# Fitting a helical minibinder to a Stomatobaculum ribosomal protein

The surface this binder covers is a patch of loops and helices, with a little strand at hand. It offers aromatic rings to nestle against, backbone groups that can form hydrogen bonds, and a scattering of charged side chains. It belongs to an L7Ae/L30e/S12e/Gadd45 family ribosomal protein from Stomatobaculum. Every structure and binding effect described here is computed, and none has been measured.

Target sequence: MKDMGKQTEHLRLKVLRALGMAQRAGRLASGEFMTEREIQSFRATLVIVAEDASEQTKKKFRNKCEFYEVPFVCFSTMGELGKAIGKEQRASLALCDEGFTKAVLALLEQIGGEQDES

Starting binder, 68 residues: SEAIKKALIHLIELNYSNAERGAKMIEKTLKSPDGGSPESKAFIAKTIEVIKYNFRQIKKLKKELAKQ

The two are predicted to dock like this:
Amino acid sequence: MKDMGKQTEHLRLKVLRALGMAQRAGRLASGEFMTEREIQSFRATLVIVAEDASEQTKKKFRNKCEFYEVPFVCFSTMGELGKAIGKEQRASLALCDEGFTKAVLALLEQIGGEQDES
Amino acid sequence: SEAIKKALIHLIELNYSNAERGAKMIEKTLKSPDGGSPESKAFIAKTIEVIKYNFRQIKKLKKELAKQ
Repeated sequence: MKDMGKQTEHLRLKVLRALGMAQRAGRLASGEFMTEREIQSFRATLVIVAEDASEQTKKKFRNKCEFYEVPFVCFSTMGELGKAIGKEQRASLALCDEGFTKAVLALLEQIGGEQDES
Repeated sequence: SEAIKKALIHLIELNYSNAERGAKMIEKTLKSPDGGSPESKAFIAKTIEVIKYNFRQIKKLKKELAKQ
């Protein structure tokens, strides 16, 4: 097992825990309908779509986030995202808070940088 | 309680921030080359309604804050 894989897994778990905290704080919406509503109402500050979501779902949210100028990432799986927020599988989430968004983006940037160089 | 007051203030601030994001998108749309298109006009009209909703929420939240 590579050291790079263990470090990445730790950072991935930190992201999932932050999503759980955002859910408990009432700063996260989940599921396709609620995610879309939060984008269109200007409440969403970050949209996360599961990497194993359909390409149709990824494209829809990528395009909508580009138009509404909301940061967009593909991350994790539908199973992991659902579990992190105490739900069944979830293809999409919207964070609705700048503080949680900044924290999650910082962790995701660390994952991207470490995958390339570690 | 103090926790309730802080939560209400935060929600008021979020509604102001969301309304500002909507207003900035309207401004950007009006300045774009296709800002006069039917699609742009429909987006602006819908966004004005969202902003109106934000200010109605602010009014309700301020009344609730005053009761605390």

The target's loops contribute Arg27, Phe42, Arg43, Ala44, Cys96 and Asp97. Its helices add Gln40, Ser41, Phe67, Tyr68 and Glu98, with Glu69 on an adjoining loop and Thr45 on a strand.

The starting binder meets this patch with two helices. On helix 1, Asn18, Arg21 and Met25 touch the target's Phe42, while His10 reaches target Arg27 and Lys28 pairs with target Glu69. On helix 2, Thr47 and Val50 also touch target Phe42, and Phe43 rests against target Phe67 and Tyr68. Each candidate is built from the best design so far and compared with it.

## 1. R21P

Once R21P is made, the predicted interaction with the target is severely undermined. Binder Arg21 lies against target Phe42 and hydrogen-bonds to the backbone of that residue and Ala44. With proline, no reliable bound arrangement emerges. Proline cannot donate those hydrogen bonds, and it may also distort helix 1.

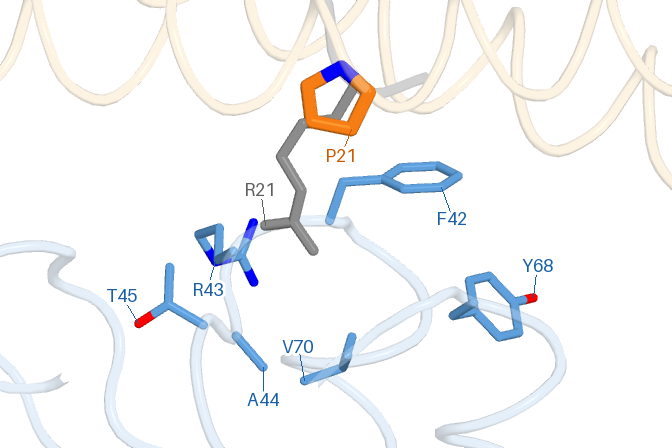
R21P laid onto the earlier design's pose, with the old side chain in gray, the new one in orange, and target residues including Phe42 and Ala44 in blue. In every panel, a dashed line is a polar contact in that particular model; the text goes by what most predictions agree on, which may be fewer bonds.

## 2. G22F

Think of G22F as a major downgrade to predicted binding. Gly22 on binder helix 1 only grazes target Phe42, and the phenylalanine variant cannot be placed with confidence. A likely reading is that a large ring crowds a spot where the helix must sit close to the target.

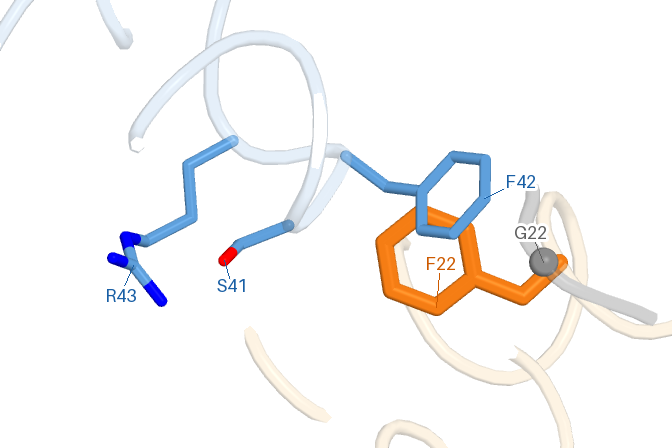
G22F laid onto the earlier design's pose, beside target Ser41, Phe42 and Arg43.

## 3. R21V

Here's my read on R21V: probably a large loss in affinity, going by the prediction. Arginine's contacts with target Phe42 and Ala44 give way to an uncertain complex. Valine is short and nonpolar, so its side chain presumably has no way to engage that loop's backbone.

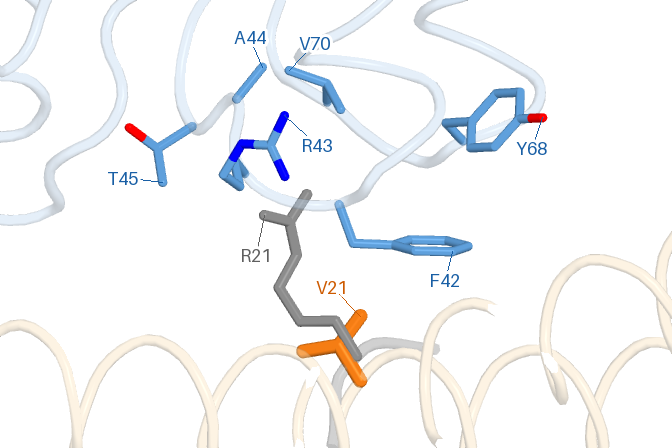
R21V overlaid on the earlier design's pose, near target Phe42, Arg43 and Ala44.

## 4. T47I

With T47I in place, the modelled interaction is strengthened. Both residues sit against target Phe42 from binder helix 2, but isoleucine trades a hydroxyl for more hydrocarbon, which probably suits an aromatic neighbor better.

Elsewhere, binder Ser17 gains a hydrogen bond to target Glu98, and binder Met25 picks up target Tyr68. Met25 and Lys28 of the binder stop pressing against target Glu69. T47I is carried forward.

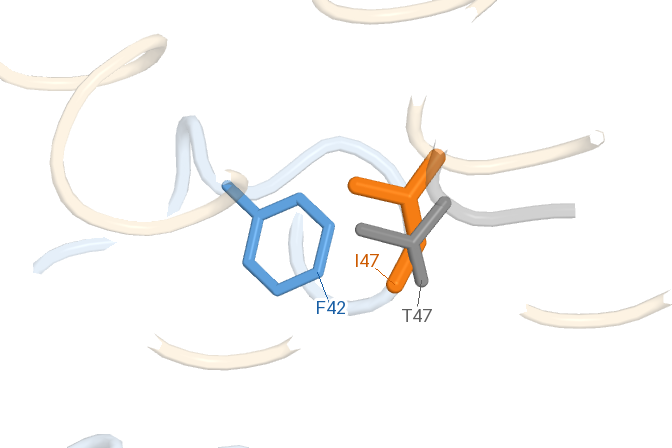
T47I next to target Phe42.

## 5. M25Q

M25Q amounts to a steep downgrade in computed binding. Met25 on binder helix 1 fits among target Phe42, Phe67 and Tyr68, whereas the glutamine variant has no dependable placement. The two side chains are similar in length, which suggests that the trouble is a polar amide among aromatic rings.

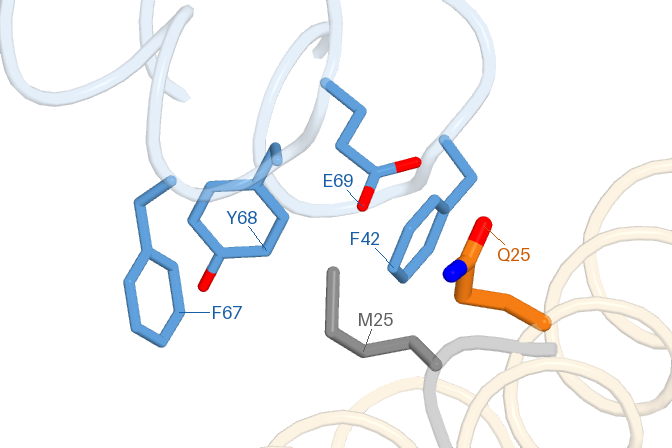
M25Q with target Phe42, Phe67, Tyr68 and Glu69.

## 6. I47M/V50T

My read on I47M/V50T is a large drop in expected affinity. On binder helix 2, Ile47 contacts target Phe42 and Val50 contacts target Ser41. After the change, the binding geometry is unresolved. Methionine is floppier than isoleucine and threonine more polar than valine, so either could be responsible.

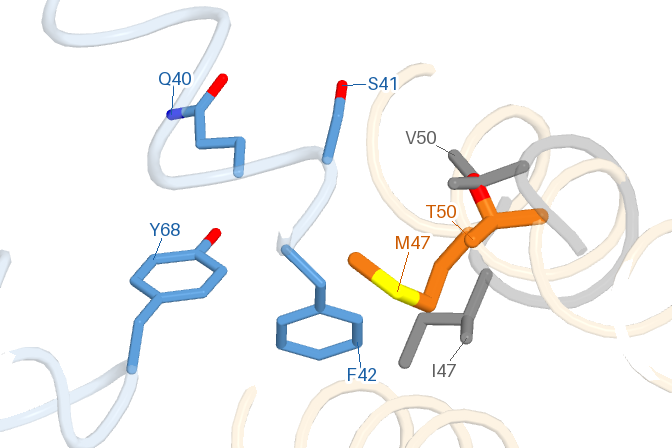
I47M/V50T with target Gln40, Ser41, Phe42 and Tyr68.

## 7. N18F

Making N18F strengthens the predicted interaction. Like the asparagine before it, Phe18 on binder helix 1 lies against target Phe42 and Arg43, and binder Leu14 now also meets target Asp97. A nonpolar side chain plausibly makes a better partner for the target's ring and the hydrocarbon stem of its arginine. The best design so far now carries N18F/T47I.

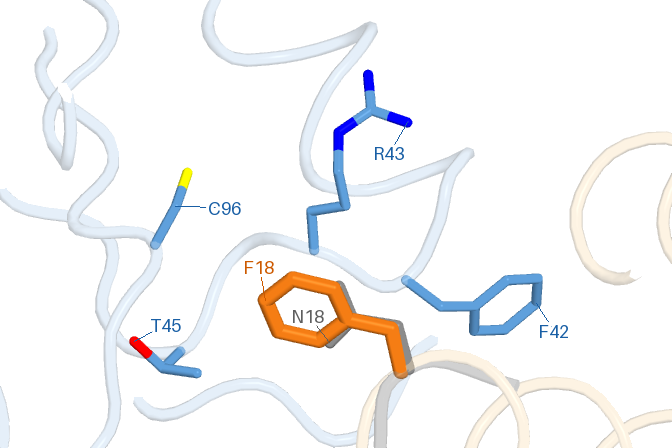
N18F with target Phe42, Arg43, Thr45 and Cys96.

## 8. H10K/L11D

Consider H10K/L11D a downgrade to modelled binding. On binder helix 1, His10's hydrogen bond to target Asp97 becomes a lysine salt bridge, and Leu11's packing against target Arg27 becomes an aspartate salt bridge. Meanwhile, binder Leu14 loses target Asp97, and binder Ser17 loses its hydrogen bond to target Glu98.

Charged groups must shed water to pair up, so the new bridges may not repay what is lost. Neither substitution can be singled out.

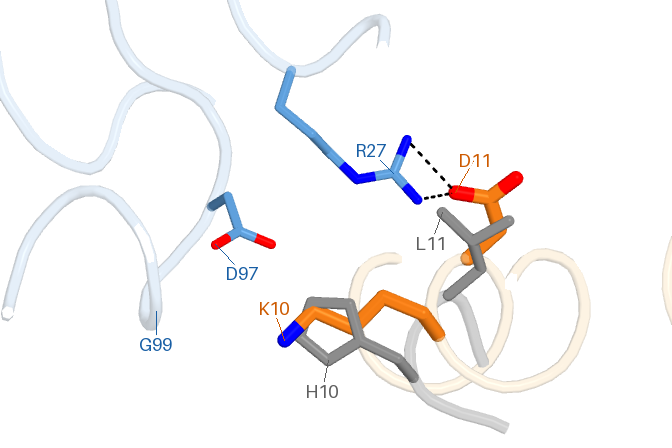
H10K/L11D with target Arg27, Asp97 and Gly99.

## 9. L11F

I read the prediction for L11F as a probable loss in affinity. Leucine and phenylalanine at this helix 1 position both rest on target Arg27, so the contacts leave the decline unexplained.

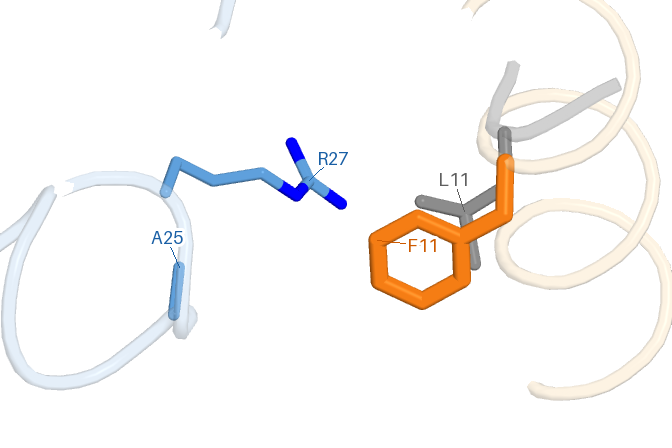
L11F beside target Ala25 and Arg27.

## 10. F18Y

Once F18Y is made, the computed interaction is badly weakened. Binder Tyr18 keeps target Arg43 and adds a hydrogen bond to the backbone of target Cys96, but it gives up target Phe42. Binder Leu14 also loses target Asp97. Satisfying the hydroxyl may pull the ring away from a contact worth more than the new bond.

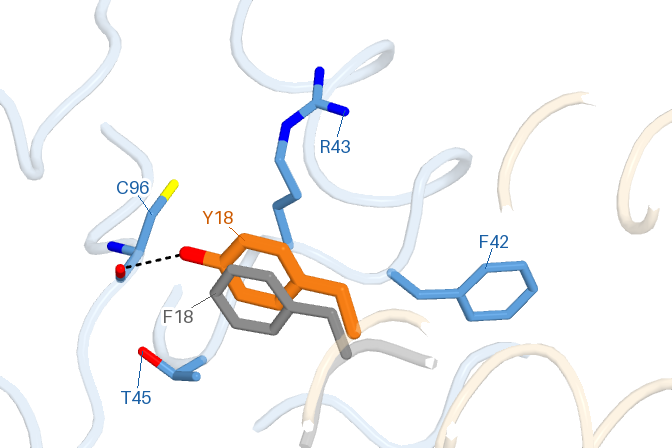
F18Y with target Phe42, Arg43, Thr45 and Cys96.

## 11. Y53F

Think of Y53F as a neutral substitution for predicted binding. With or without its hydroxyl, this ring on binder helix 2 only brushes target Arg43, which probably explains the indifference. The best design so far keeps Tyr53.

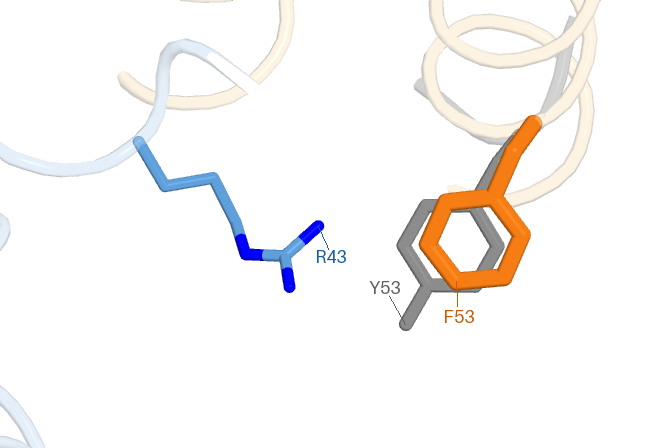
Y53F near target Arg43.

## 12. S17D/R21K

Here's my read on S17D/R21K: probably a heavy loss in computed affinity. Beforehand, binder Ser17 hydrogen-bonds to target Glu98, and binder Arg21 holds the backbone of target Phe42 and Ala44. Afterward, no convincing complex appears.

Aspartate could repel the target's glutamate, while lysine keeps arginine's charge but lacks its flat array of hydrogen-bond donors. Their separate effects are unknown.

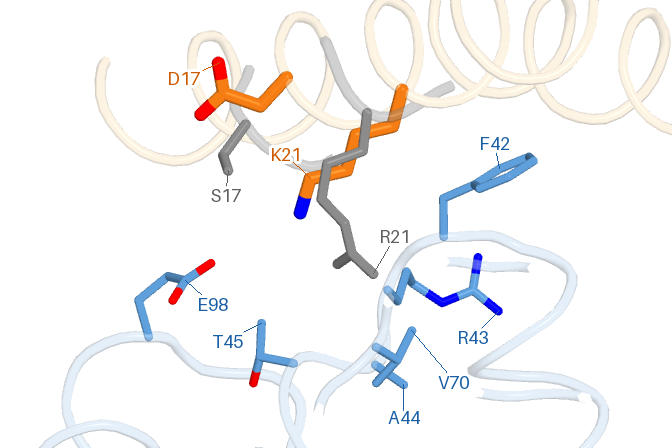
S17D/R21K with target residues including Phe42, Ala44 and Glu98.

## 13. R21G

R21G sharply undermines the modelled interaction. Glycine removes the whole side chain that engages target Phe42 and Ala44, and the binder's position becomes uncertain. Its flexibility may loosen helix 1 as well.

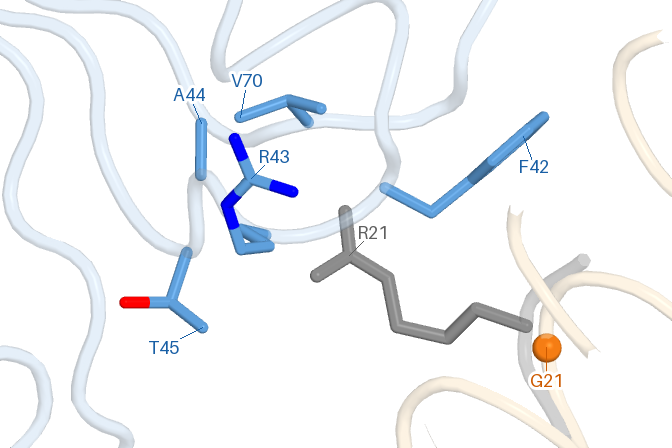
R21G laid onto the earlier design's pose, by target Phe42, Arg43 and Ala44.

## 14. R21Q/Y53K

Count R21Q/Y53K as a severe downgrade to expected binding. It replaces binder Arg21, which grips the target's Phe42 loop, and binder Tyr53, which skims target Arg43. No trustworthy arrangement results. Given the single substitutions at position 21, the shorter, uncharged glutamine is the likelier cause, although lysine near a target arginine could add repulsion.

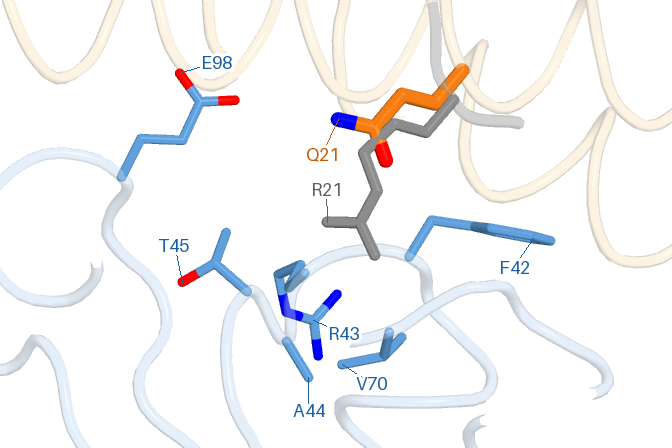
R21Q overlaid on the earlier design's pose, with target Phe42, Ala44 and Glu98 among the residues drawn.

## 15. F18Q

For F18Q, my read is a probable loss in predicted affinity. Binder Gln18 still touches target Phe42 and Arg43, as phenylalanine does, but binder Leu14 parts from target Asp97. As with the original asparagine, an amide seems a poorer match here than a plain ring.

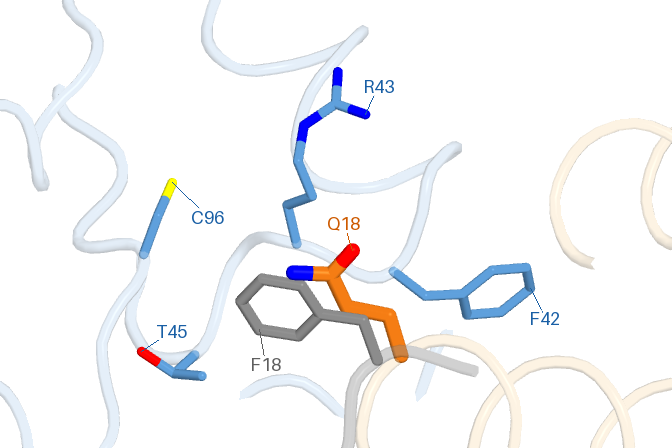
F18Q with target Phe42, Arg43, Thr45 and Cys96.

## 16. F18I/V50I

Once F18I/V50I is made, the predicted interaction is strengthened. Binder Ile18 keeps the contacts with target Phe42 and Arg43, while binder position 50 shifts from target Ser41 to Phe42. Binder Leu14 gains target Arg27. Binder Arg21 forms a salt bridge with target Glu98 and lets go of the target's Ala44 backbone.

A smaller side chain on one helix and a larger one on the other may enclose target Phe42 more snugly, but neither can take the credit alone. Both are carried forward alongside T47I.

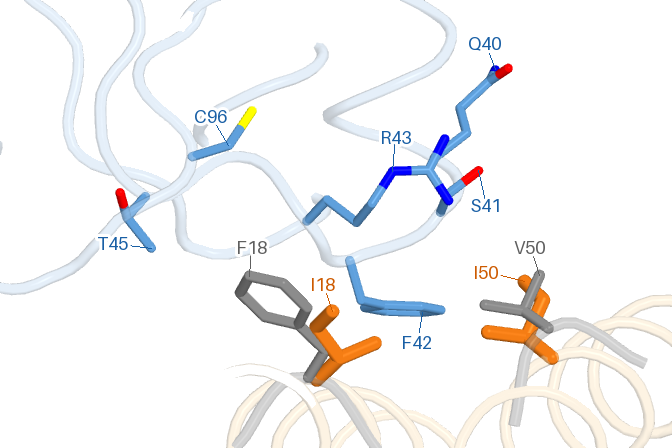
F18I/V50I with target residues including Ser41, Phe42 and Arg43.

## 17. I18W

Think of I18W as a downgrade to computed binding. Tryptophan still meets target Phe42 and Arg43, but the surroundings rearrange. Binder Arg21 regains the target's Ala44 backbone and loses the bridge to target Glu98. Binder His10 gains a hydrogen bond to target Arg27, and binder Leu14 leaves target Asp97. The bulky indole may nudge helix 1 into a less favorable position.

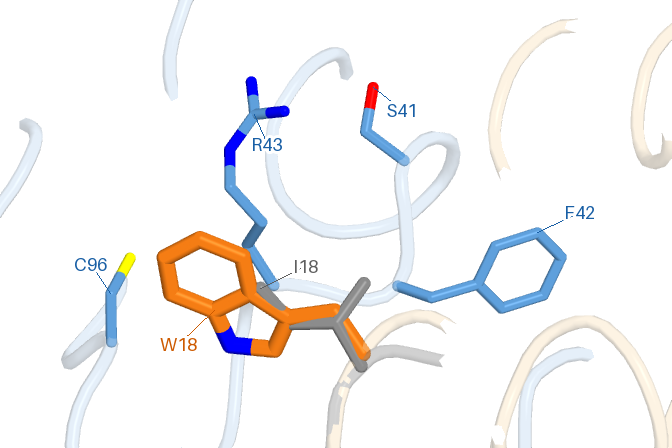
I18W with target Ser41, Phe42, Arg43 and Cys96.

## 18. R21V

My read on R21V in this background is again a large loss in predicted affinity. Binder Arg21 here lies against target Phe42, bonds to its backbone and pairs with target Glu98. With valine, the complex is unresolved, so the changes around it apparently cannot stand in for arginine.

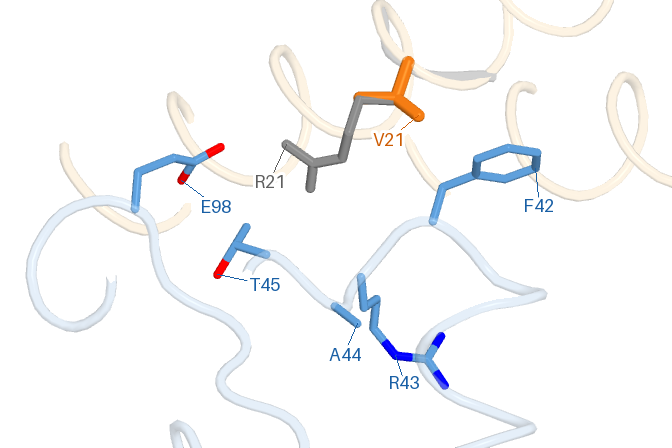
R21V laid onto the earlier design's pose, near target Phe42, Ala44 and Glu98.

## What this target wants from a binder

The best design overall carries N18I/T47I/V50I relative to the start. It is predicted to bind far better than the starting design, and its interface is modelled with confidence.

Final sequence: SEAIKKALIHLIELNYSIAERGAKMIEKTLKSPDGGSPESKAFIAKIIEIIKYNFRQIKKLKKELAKQ

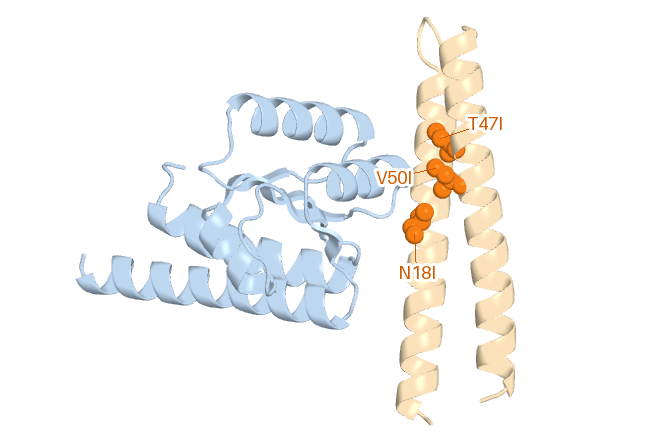
The whole final complex, with the target in pale blue, the binder in pale orange, and the side chains changed by N18I/T47I/V50I as orange spheres.

The predictions favor a nonpolar collar around target Phe42, formed by binder Ile18, Met25, Ile47 and Ile50. The binder's Met25 and Phe43 extend that cover over target Phe67 and Tyr68. At binder position 18, phenylalanine fares better than asparagine, glutamine or tyrosine, and isoleucine paired with Ile50 does best.

They also favor arginine at binder position 21, where one side chain supplies packing, backbone hydrogen bonding and a salt bridge to target Glu98. Every candidate that replaces it fares far worse.

Around this center, the favored design keeps binder His10 and Leu14 on target Asp97, binder Ser17 on target Glu98, and binder Lys28 on target Glu69, though none of these is tested alone. Leucine is preferred to phenylalanine at binder position 11, while position 53 accepts tyrosine or phenylalanine.

The predictions argue against polar groups in the collar, a large ring in place of binder Gly22, and tryptophan at binder position 18. They also counsel caution with new hydrogen bonds or salt bridges that come at the cost of nonpolar packing, above all against target Phe42.